How does a binder grip a loop rich in proline? Proline has no backbone NH to donate to a hydrogen bond, so a partner has to work with rings, carbonyls and whatever the neighbouring residues offer. The site considered here, on the probable Fe(2+)-trafficking protein, is such a loop, bordered by helices with both charged and nonpolar side chains.

Target sequence: MSRTVNCIKLGREAEGLDFPPLPGELGKRVYESVSKEAWQGWLRYQTMLINENRLSLADARARQYLASQLDAYFFGQGADAPAGYTPPQN

Starting nanobody (VHH): EVQLVESGGGLVQPGGSLTLSCAASGFTISDNPMAWYRQAPGKKRELVAFIDTEGGTFYMDSVKGRFTISRDNAKNSVYLQMNSLRAEDTAVYYCAAGDSEGSALSWGQGTLVTVSS

Co-folded model of the target and the binder:
Amino acid sequence: MSRTVNCIKLGREAEGLDFPPLPGELGKRVYESVSKEAWQGWLRYQTMLINENRLSLADARARQYLASQLDAYFFGQGADAPAGYTPPQN
Amino acid sequence: EVQLVESGGGLVQPGGSLTLSCAASGFTISDNPMAWYRQAPGKKRELVAFIDTEGGTFYMDSVKGRFTISRDNAKNSVYLQMNSLRAEDTAVYYCAAGDSEGSALSWGQGTLVTVSS
Repeated sequence: MSRTVNCIKLGREAEGLDFPPLPGELGKRVYESVSKEAWQGWLRYQTMLINENRLSLADARARQYLASQLDAYFFGQGADAPAGYTPPQN
Repeated sequence: EVQLVESGGGLVQPGGSLTLSCAASGFTISDNPMAWYRQAPGKKRELVAFIDTEGGTFYMDSVKGRFTISRDNAKNSVYLQMNSLRAEDTAVYYCAAGDSEGSALSWGQGTLVTVSS
């Protein structure tokens, strides 16, 4: 049985992840608020960031950068957030 | 053959403790996040605890402070220490191995924990 979440990125209920994709508070927020569909969108966006910035995942600073981009992508004001976008309030 | 086998379930009184074990075979868990789920009668299966490859953890709020997930990569095993058990903890507990995309790859058969009131 799959779970559903009120996906902040899609603005609707959708199928949630089976696992938190990362530990800690950021992973908890993603698990609670982000659908599988939206997470796949982030993975594609993350791949773009890695390629455009030539990031190495062995580099701790690159991992920090990607974590900050993940947070902004879903929960921050986000450079890409459209007008009228509202963060989750629950 | 890839298998996860849970053990350690049983009947326990409220306030008691149990340790669940999950032995993996057919693959090495060192590269997999691992989790425990549970399913009570008439309820949806729910995530209880999660541990990533680096030892980072996540717990559902109702078990935080009472349950501890751990992994022992040398024994290819994952554990759930359950303390201060309550009647609402009664469920079949499942071990699961995940991937980097937040999906479960493999599930165990489950072990029953009954907390009698």

Numbering runs sequentially along each chain and follows no antibody scheme. All structures are computer models, and every effect on binding is predicted from them, not measured.

## Design 1

What does Gly102Leu do in CDR3, the binder's third variable loop?

The predicted effect is neutral. Leucine adds nonpolar surface and restricts the backbone, but neither the starting design nor this variant can be placed reliably on the target. Gly102 stays.

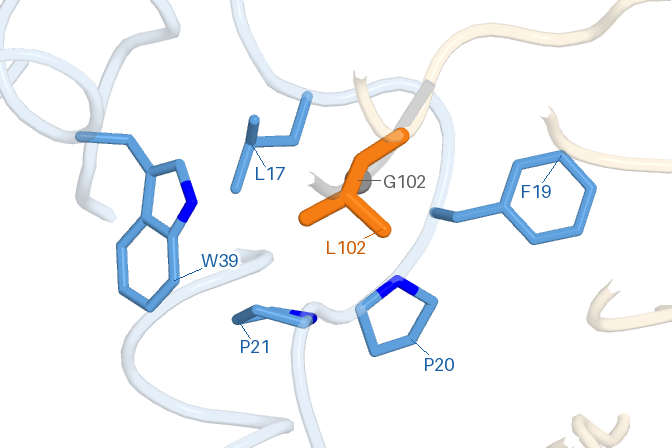
Gly102Leu with target Leu17, Phe19, Pro20, Pro21 and Trp39; close-ups show the old side chain in gray, the new in orange and the target in blue. These views use one predicted model apiece and draw its polar contacts as dashes; only those that persist from model to model count as bonds in the text.

## Design 2

How does Gly98Ile, at the start of CDR3, fare?

It is expected to hurt and is dropped. A branched side chain may crowd the base of the loop, though without a dependable model of either complex this is only an inference.

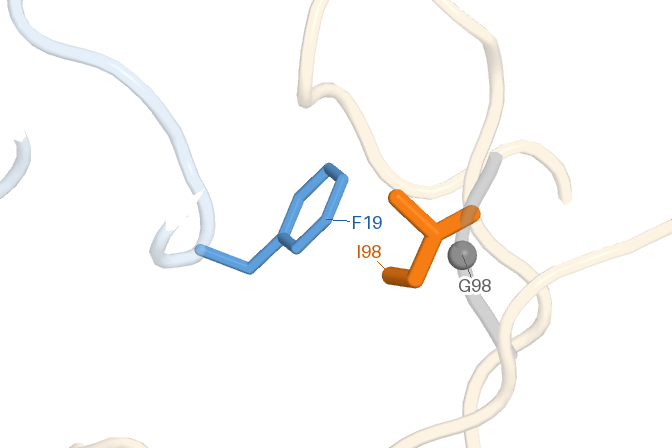
Gly98Ile with target Phe19.

## Design 3

What follows from an aromatic ring in CDR3, through Ser103Tyr?

Little change is predicted, so serine remains. Tyrosine keeps a hydroxyl on a much larger frame, and the binder's placement is still uncertain.

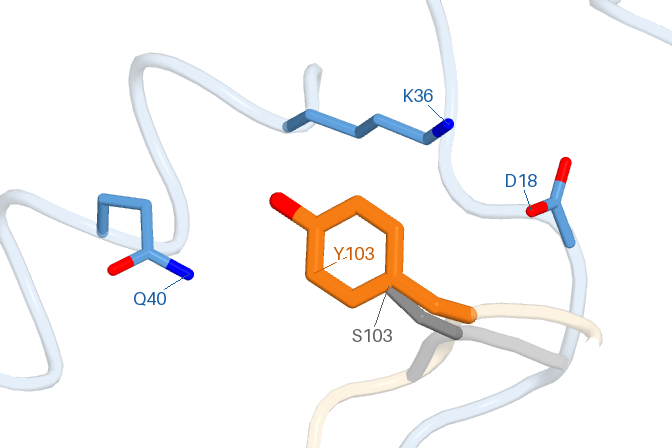
Ser103Tyr with target Asp18, Lys36 and Gln40.

## Design 4

Does Phe58Tyr in CDR2 make a difference?

It is expected neither to help nor to hurt. The mutation only adds a hydroxyl to the ring, and no clear binding mode emerges. Phe58 is retained.

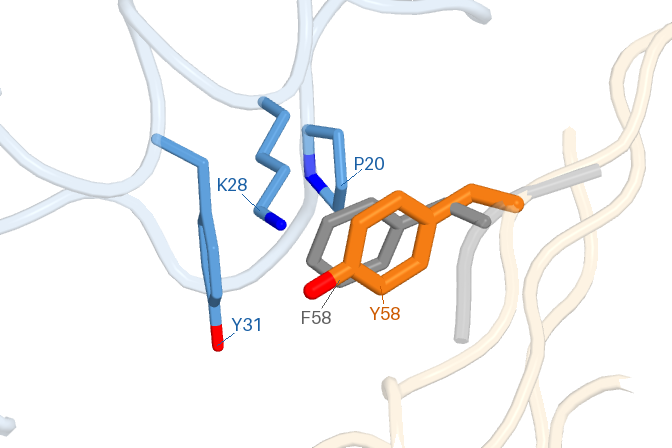
Phe58Tyr with target Pro20, Lys28 and Tyr31.

## Design 5

What happens when Gly98Trp swaps the smallest residue for the largest?

The predicted effect is negative, and glycine stays. No trustworthy contacts explain this, but, as with isoleucine, the base of CDR3 may lack room or need glycine's flexibility.

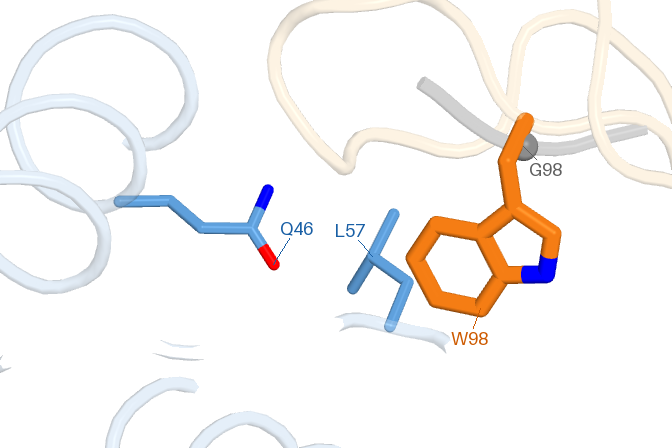
Gly98Trp with target Gln46 and Leu57, the old binder laid onto the new pose.

## Design 6

How does the CDR1 mutation Ala35Lys compare with the starting design?

It is expected to hurt and is set aside. A long, positively charged chain replaces a methyl group. Either size or charge could be responsible, and the models are too uncertain to say which.

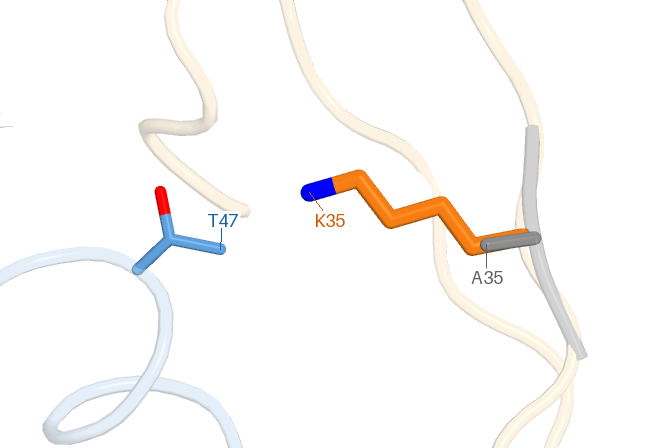
Ala35Lys with target Thr47, the old binder laid onto the new pose.

## Design 7

What comes of Met34Leu, one residue earlier in CDR1?

Predicted binding is about the same. The variant does take up a definite position on the target, but Leu34 only grazes target Phe19. This position usually faces the nanobody core, where one nonpolar chain may stand in for another. Met34 is kept.

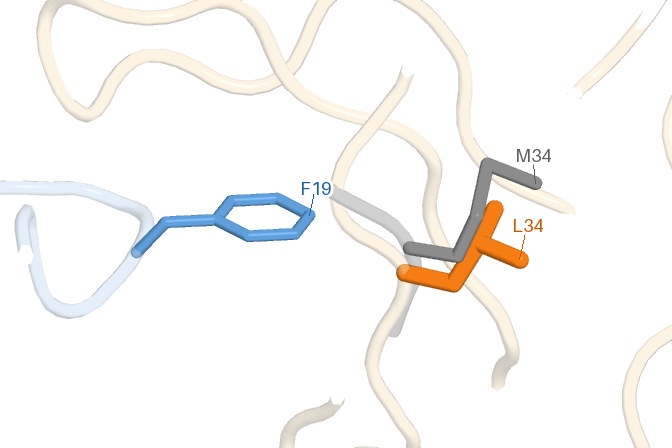
Met34Leu with target Phe19.

## Design 8

What does an acidic side chain do in CDR1, with Ala35Glu?

Its predicted effect is negative, with no reliable contacts to interpret. Since both charges fare worse than alanine, the position probably prefers something small or uncharged. The starting design remains the best so far.

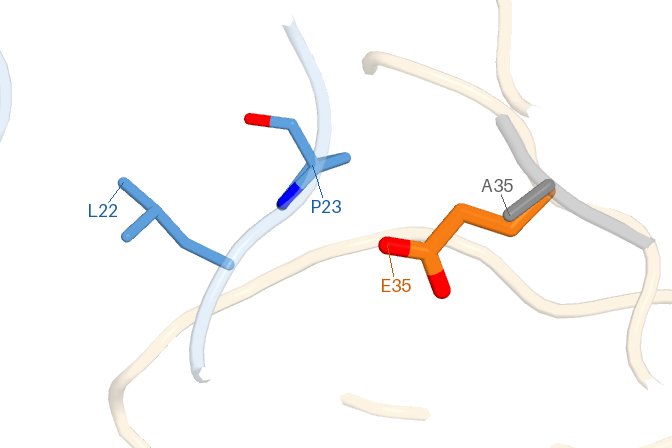
Ala35Glu with target Leu22 and Pro23, the old binder laid onto the new pose.

## Design 9

How does CDR3 respond to Ser103Asn?

The mutation is expected to help and is carried forward. The previously ill-defined complex now settles, with Asn103 brushing target Asp18, Phe19 and Lys36. Such light contacts hardly explain the gain. A compact amide may support the loop's shape in a way that serine and tyrosine do not.

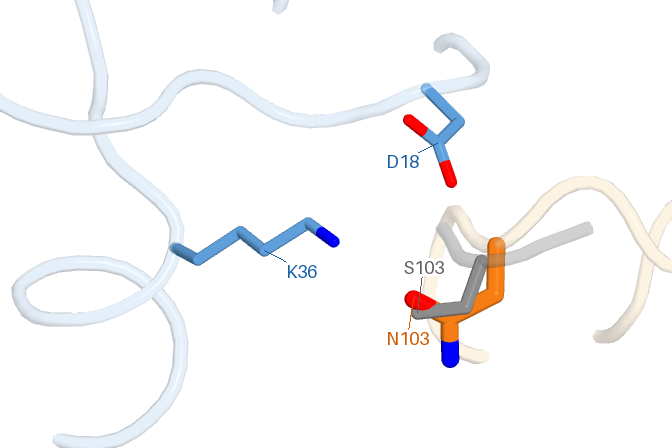
Ser103Asn with target Asp18 and Lys36.

## Design 10

With Asn103 in place, what does Gly102Tyr do next door?

The predicted effect is negative, so glycine stays. Gly102 makes backbone-to-backbone hydrogen bonds with target Asp18 and Phe19, whereas the tyrosine variant has no dependable placement. The ring may obstruct that close approach. Leucine is neutral here in Design 1, perhaps because that background has no settled interface to lose.

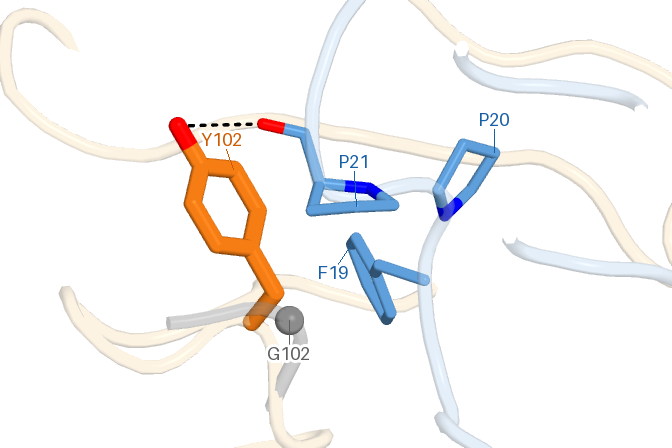
Gly102Tyr with target Phe19, Pro20 and Pro21.

## Design 11

What is the effect of Phe50Lys in CDR2?

It is expected to hurt and is not kept. Phe50 lies against target Phe19, Pro20, Leu22 and Pro23, and with lysine the binding mode becomes uncertain. A broad ring suits this nonpolar patch, where burying a charge would probably be costly.

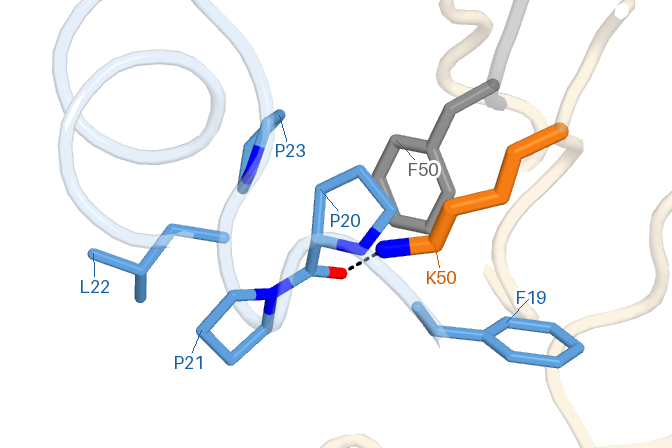
Phe50Lys with target Phe19 through Pro23.

## Design 12

What happens when Phe58Gln trades a CDR2 ring for an amide?

The predicted effect is neutral. Like phenylalanine, glutamine rests against target Pro20 and Lys28, and it adds a hydrogen bond to the backbone of target Gly24. That bond may offset the lost aromatic surface. The best design so far keeps Phe58.

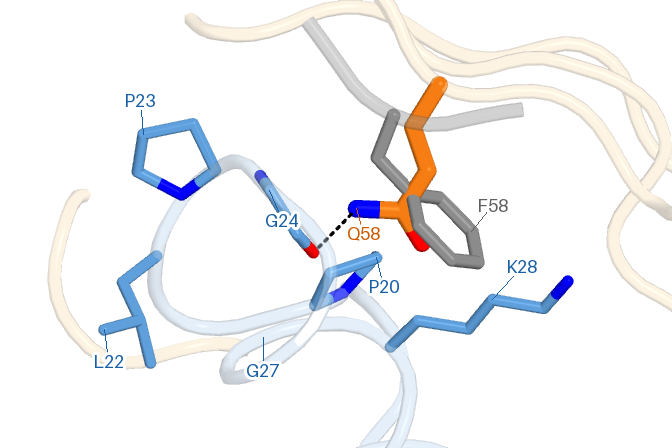
Phe58Gln with target Pro20, Leu22, Pro23, Gly24, Gly27 and Lys28.

## Design 13

How does Pro33His in CDR1 fare?

The predicted effect is positive, and His33 joins Asn103 in the best design so far. Both proline and histidine contact target Phe19, so the visible changes lie elsewhere. Binder Phe58 now also meets target Pro23, Gly24 and Gly27, while binder Ala104 loses its packing and backbone hydrogen bond with target Asp18. The binder seems to shift in favour of CDR2, which may account for the gain.

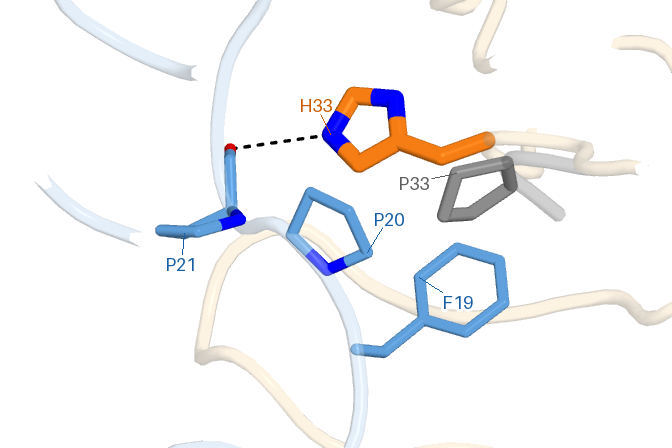
Pro33His with target Phe19, Pro20 and Pro21.

## Design 14

On this background, what does Phe58Gly do?

It is expected to hurt greatly and is dropped. Phe58 spans target Pro20, Pro23, Gly24, Gly27 and Lys28, and without its side chain no convincing complex is modelled. Tyrosine and glutamine are tolerated on earlier backgrounds, so the need is probably for enough bulk to cover this surface.

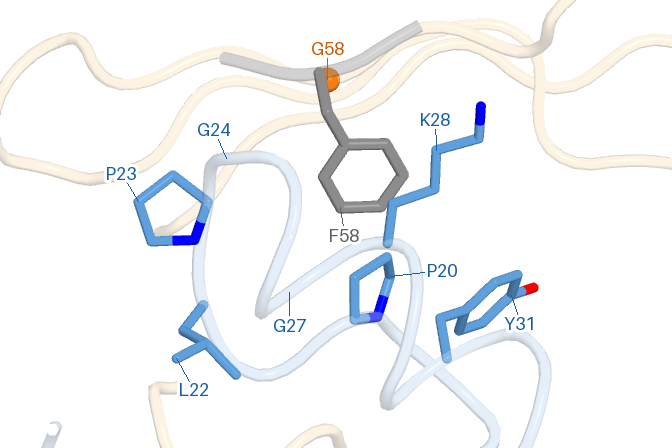
Phe58Gly laid onto the earlier design's pose, with target residues including Pro20, Pro23, Gly24, Gly27 and Lys28.

## Design 15

What about Thr57Glu, the adjacent CDR2 position?

The predicted effect is strongly negative, so threonine stays. The backbone of Thr57 hydrogen-bonds to that of target Gly24, but Glu57 holds no consistent contact. Binder Phe58 also loses target Gly27, and binder Lys64 loses its salt bridge with target Glu25. Threonine favours an extended backbone, which glutamate may hold less well, and repulsion from target Glu25 could contribute.

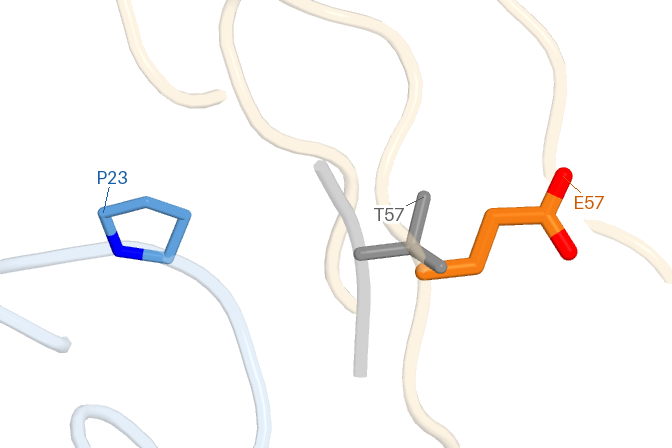
Thr57Glu with target Pro23.

## Design 16

What results from making a CDR2 residue nonpolar with Asp52Ile?

This is expected to hurt badly, and Asp52 is retained. Aspartate sits against target Pro23, while the isoleucine variant cannot be placed with confidence. A nonpolar chain might seem a good partner for proline, but its branching may fit poorly, or aspartate may be needed to shape the CDR2 turn.

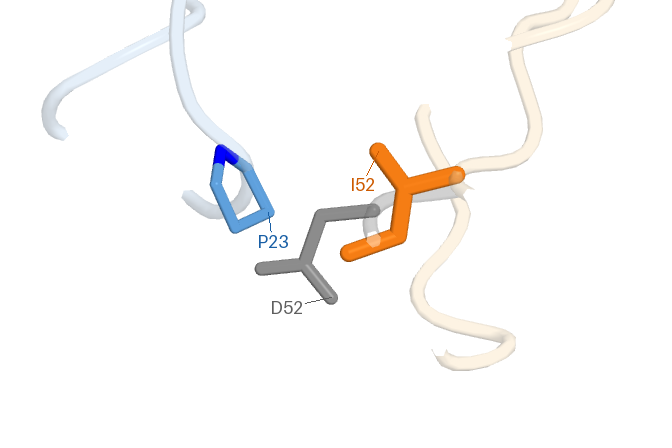
Asp52Ile with target Pro23.

## Design 17

How does Gly98Tyr in CDR3 compare with the best design so far?

Its predicted effect is large and negative. Gly98 only skims target Phe19, yet tyrosine leaves the complex ill-defined. Isoleucine, tryptophan and tyrosine all do worse here, suggesting that glycine provides space or backbone freedom. It stays.

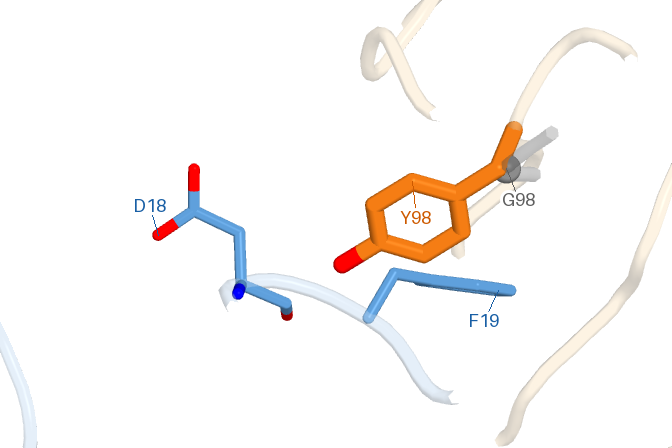
Gly98Tyr laid onto the earlier design's pose, with target Asp18 and Phe19.

## Design 18

What does Asn32Tyr do in CDR1?

It is expected to help greatly and is carried forward with His33 and Asn103. Neither asparagine nor tyrosine keeps a contact with the target, although binder Met60, in the framework, gains one with target Glu32. The contacts do not explain so large a gain. Tyrosine may steady the binding loops from within the nanobody.

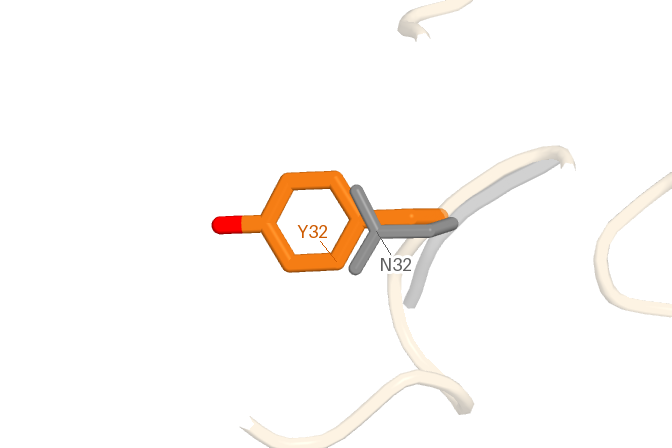
Asn32Tyr, with no target residue close enough to be drawn.

## Design 19

What follows from Gly56Ile in CDR2?

The predicted effect is negative, and glycine is kept. Isoleucine presses against target Pro23, which glycine scarcely reaches, but binder His33 loses its packing with target Pro21. The added bulk may nudge the binder or strain the turn, costing more than the local contact brings.

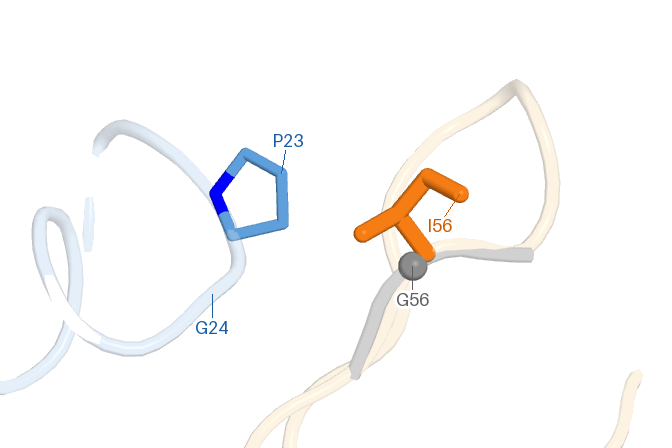
Gly56Ile with target Pro23 and Gly24.

## What the target wants

The best design overall is Design 18, carrying Asn32Tyr, Pro33His and Ser103Asn. Its predicted binding is far better than that of the start, and its interface is modelled with moderate confidence.

Final sequence: EVQLVESGGGLVQPGGSLTLSCAASGFTISDYHMAWYRQAPGKKRELVAFIDTEGGTFYMDSVKGRFTISRDNAKNSVYLQMNSLRAEDTAVYYCAAGDSEGNALSWGQGTLVTVSS

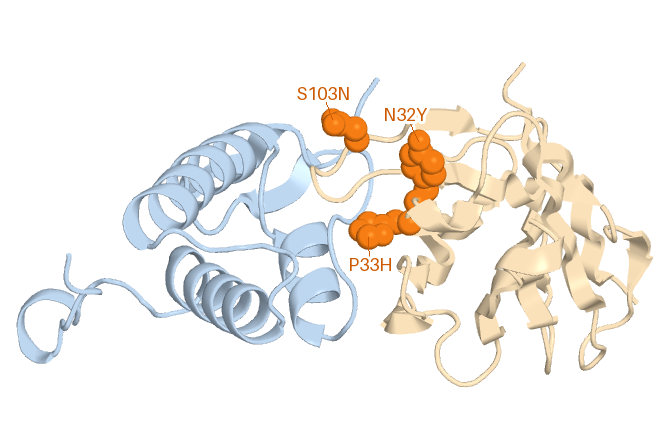
The whole final complex, with the target pale blue, the binder pale orange and the side chains that differ from the start as orange spheres.

The predictions favour covering the target loop from Phe19 to Pro23 with rings and small nonpolar groups. Binder His33, Ala35, Tyr37, Phe50 and Ala104 surround target Phe19, while Phe50, Asp52 and Phe58 meet target Pro23. Binder position 58 appears to need a substantial side chain, though not necessarily an aromatic one. In the framework, Leu47 lies against target Pro20 and Tyr31, Met60 meets target Glu32, and Asp61 forms a salt bridge with target Lys28.

The modelled hydrogen bonds go mostly to the target's backbone. Binder Gly102 and Thr57 pair their own backbones with target Phe19 and Gly24, respectively, while binder His33 bonds to the backbone of target Pro21 and Tyr37 to that of target Asp18. Outside the loop, binder Glu101 makes a backbone hydrogen bond to target Trp39 and rests against target Leu43.

In the binder, the predictions also favour Tyr32 and Asn103, despite little or no direct contact, along with keeping Asp52 and Thr57. They disfavour charge at position 35, lysine at 50, isoleucine at 52, glutamate at 57, loss of the side chain at 58, and bulky replacements for Gly56, Gly98 and, once the interface has formed, Gly102.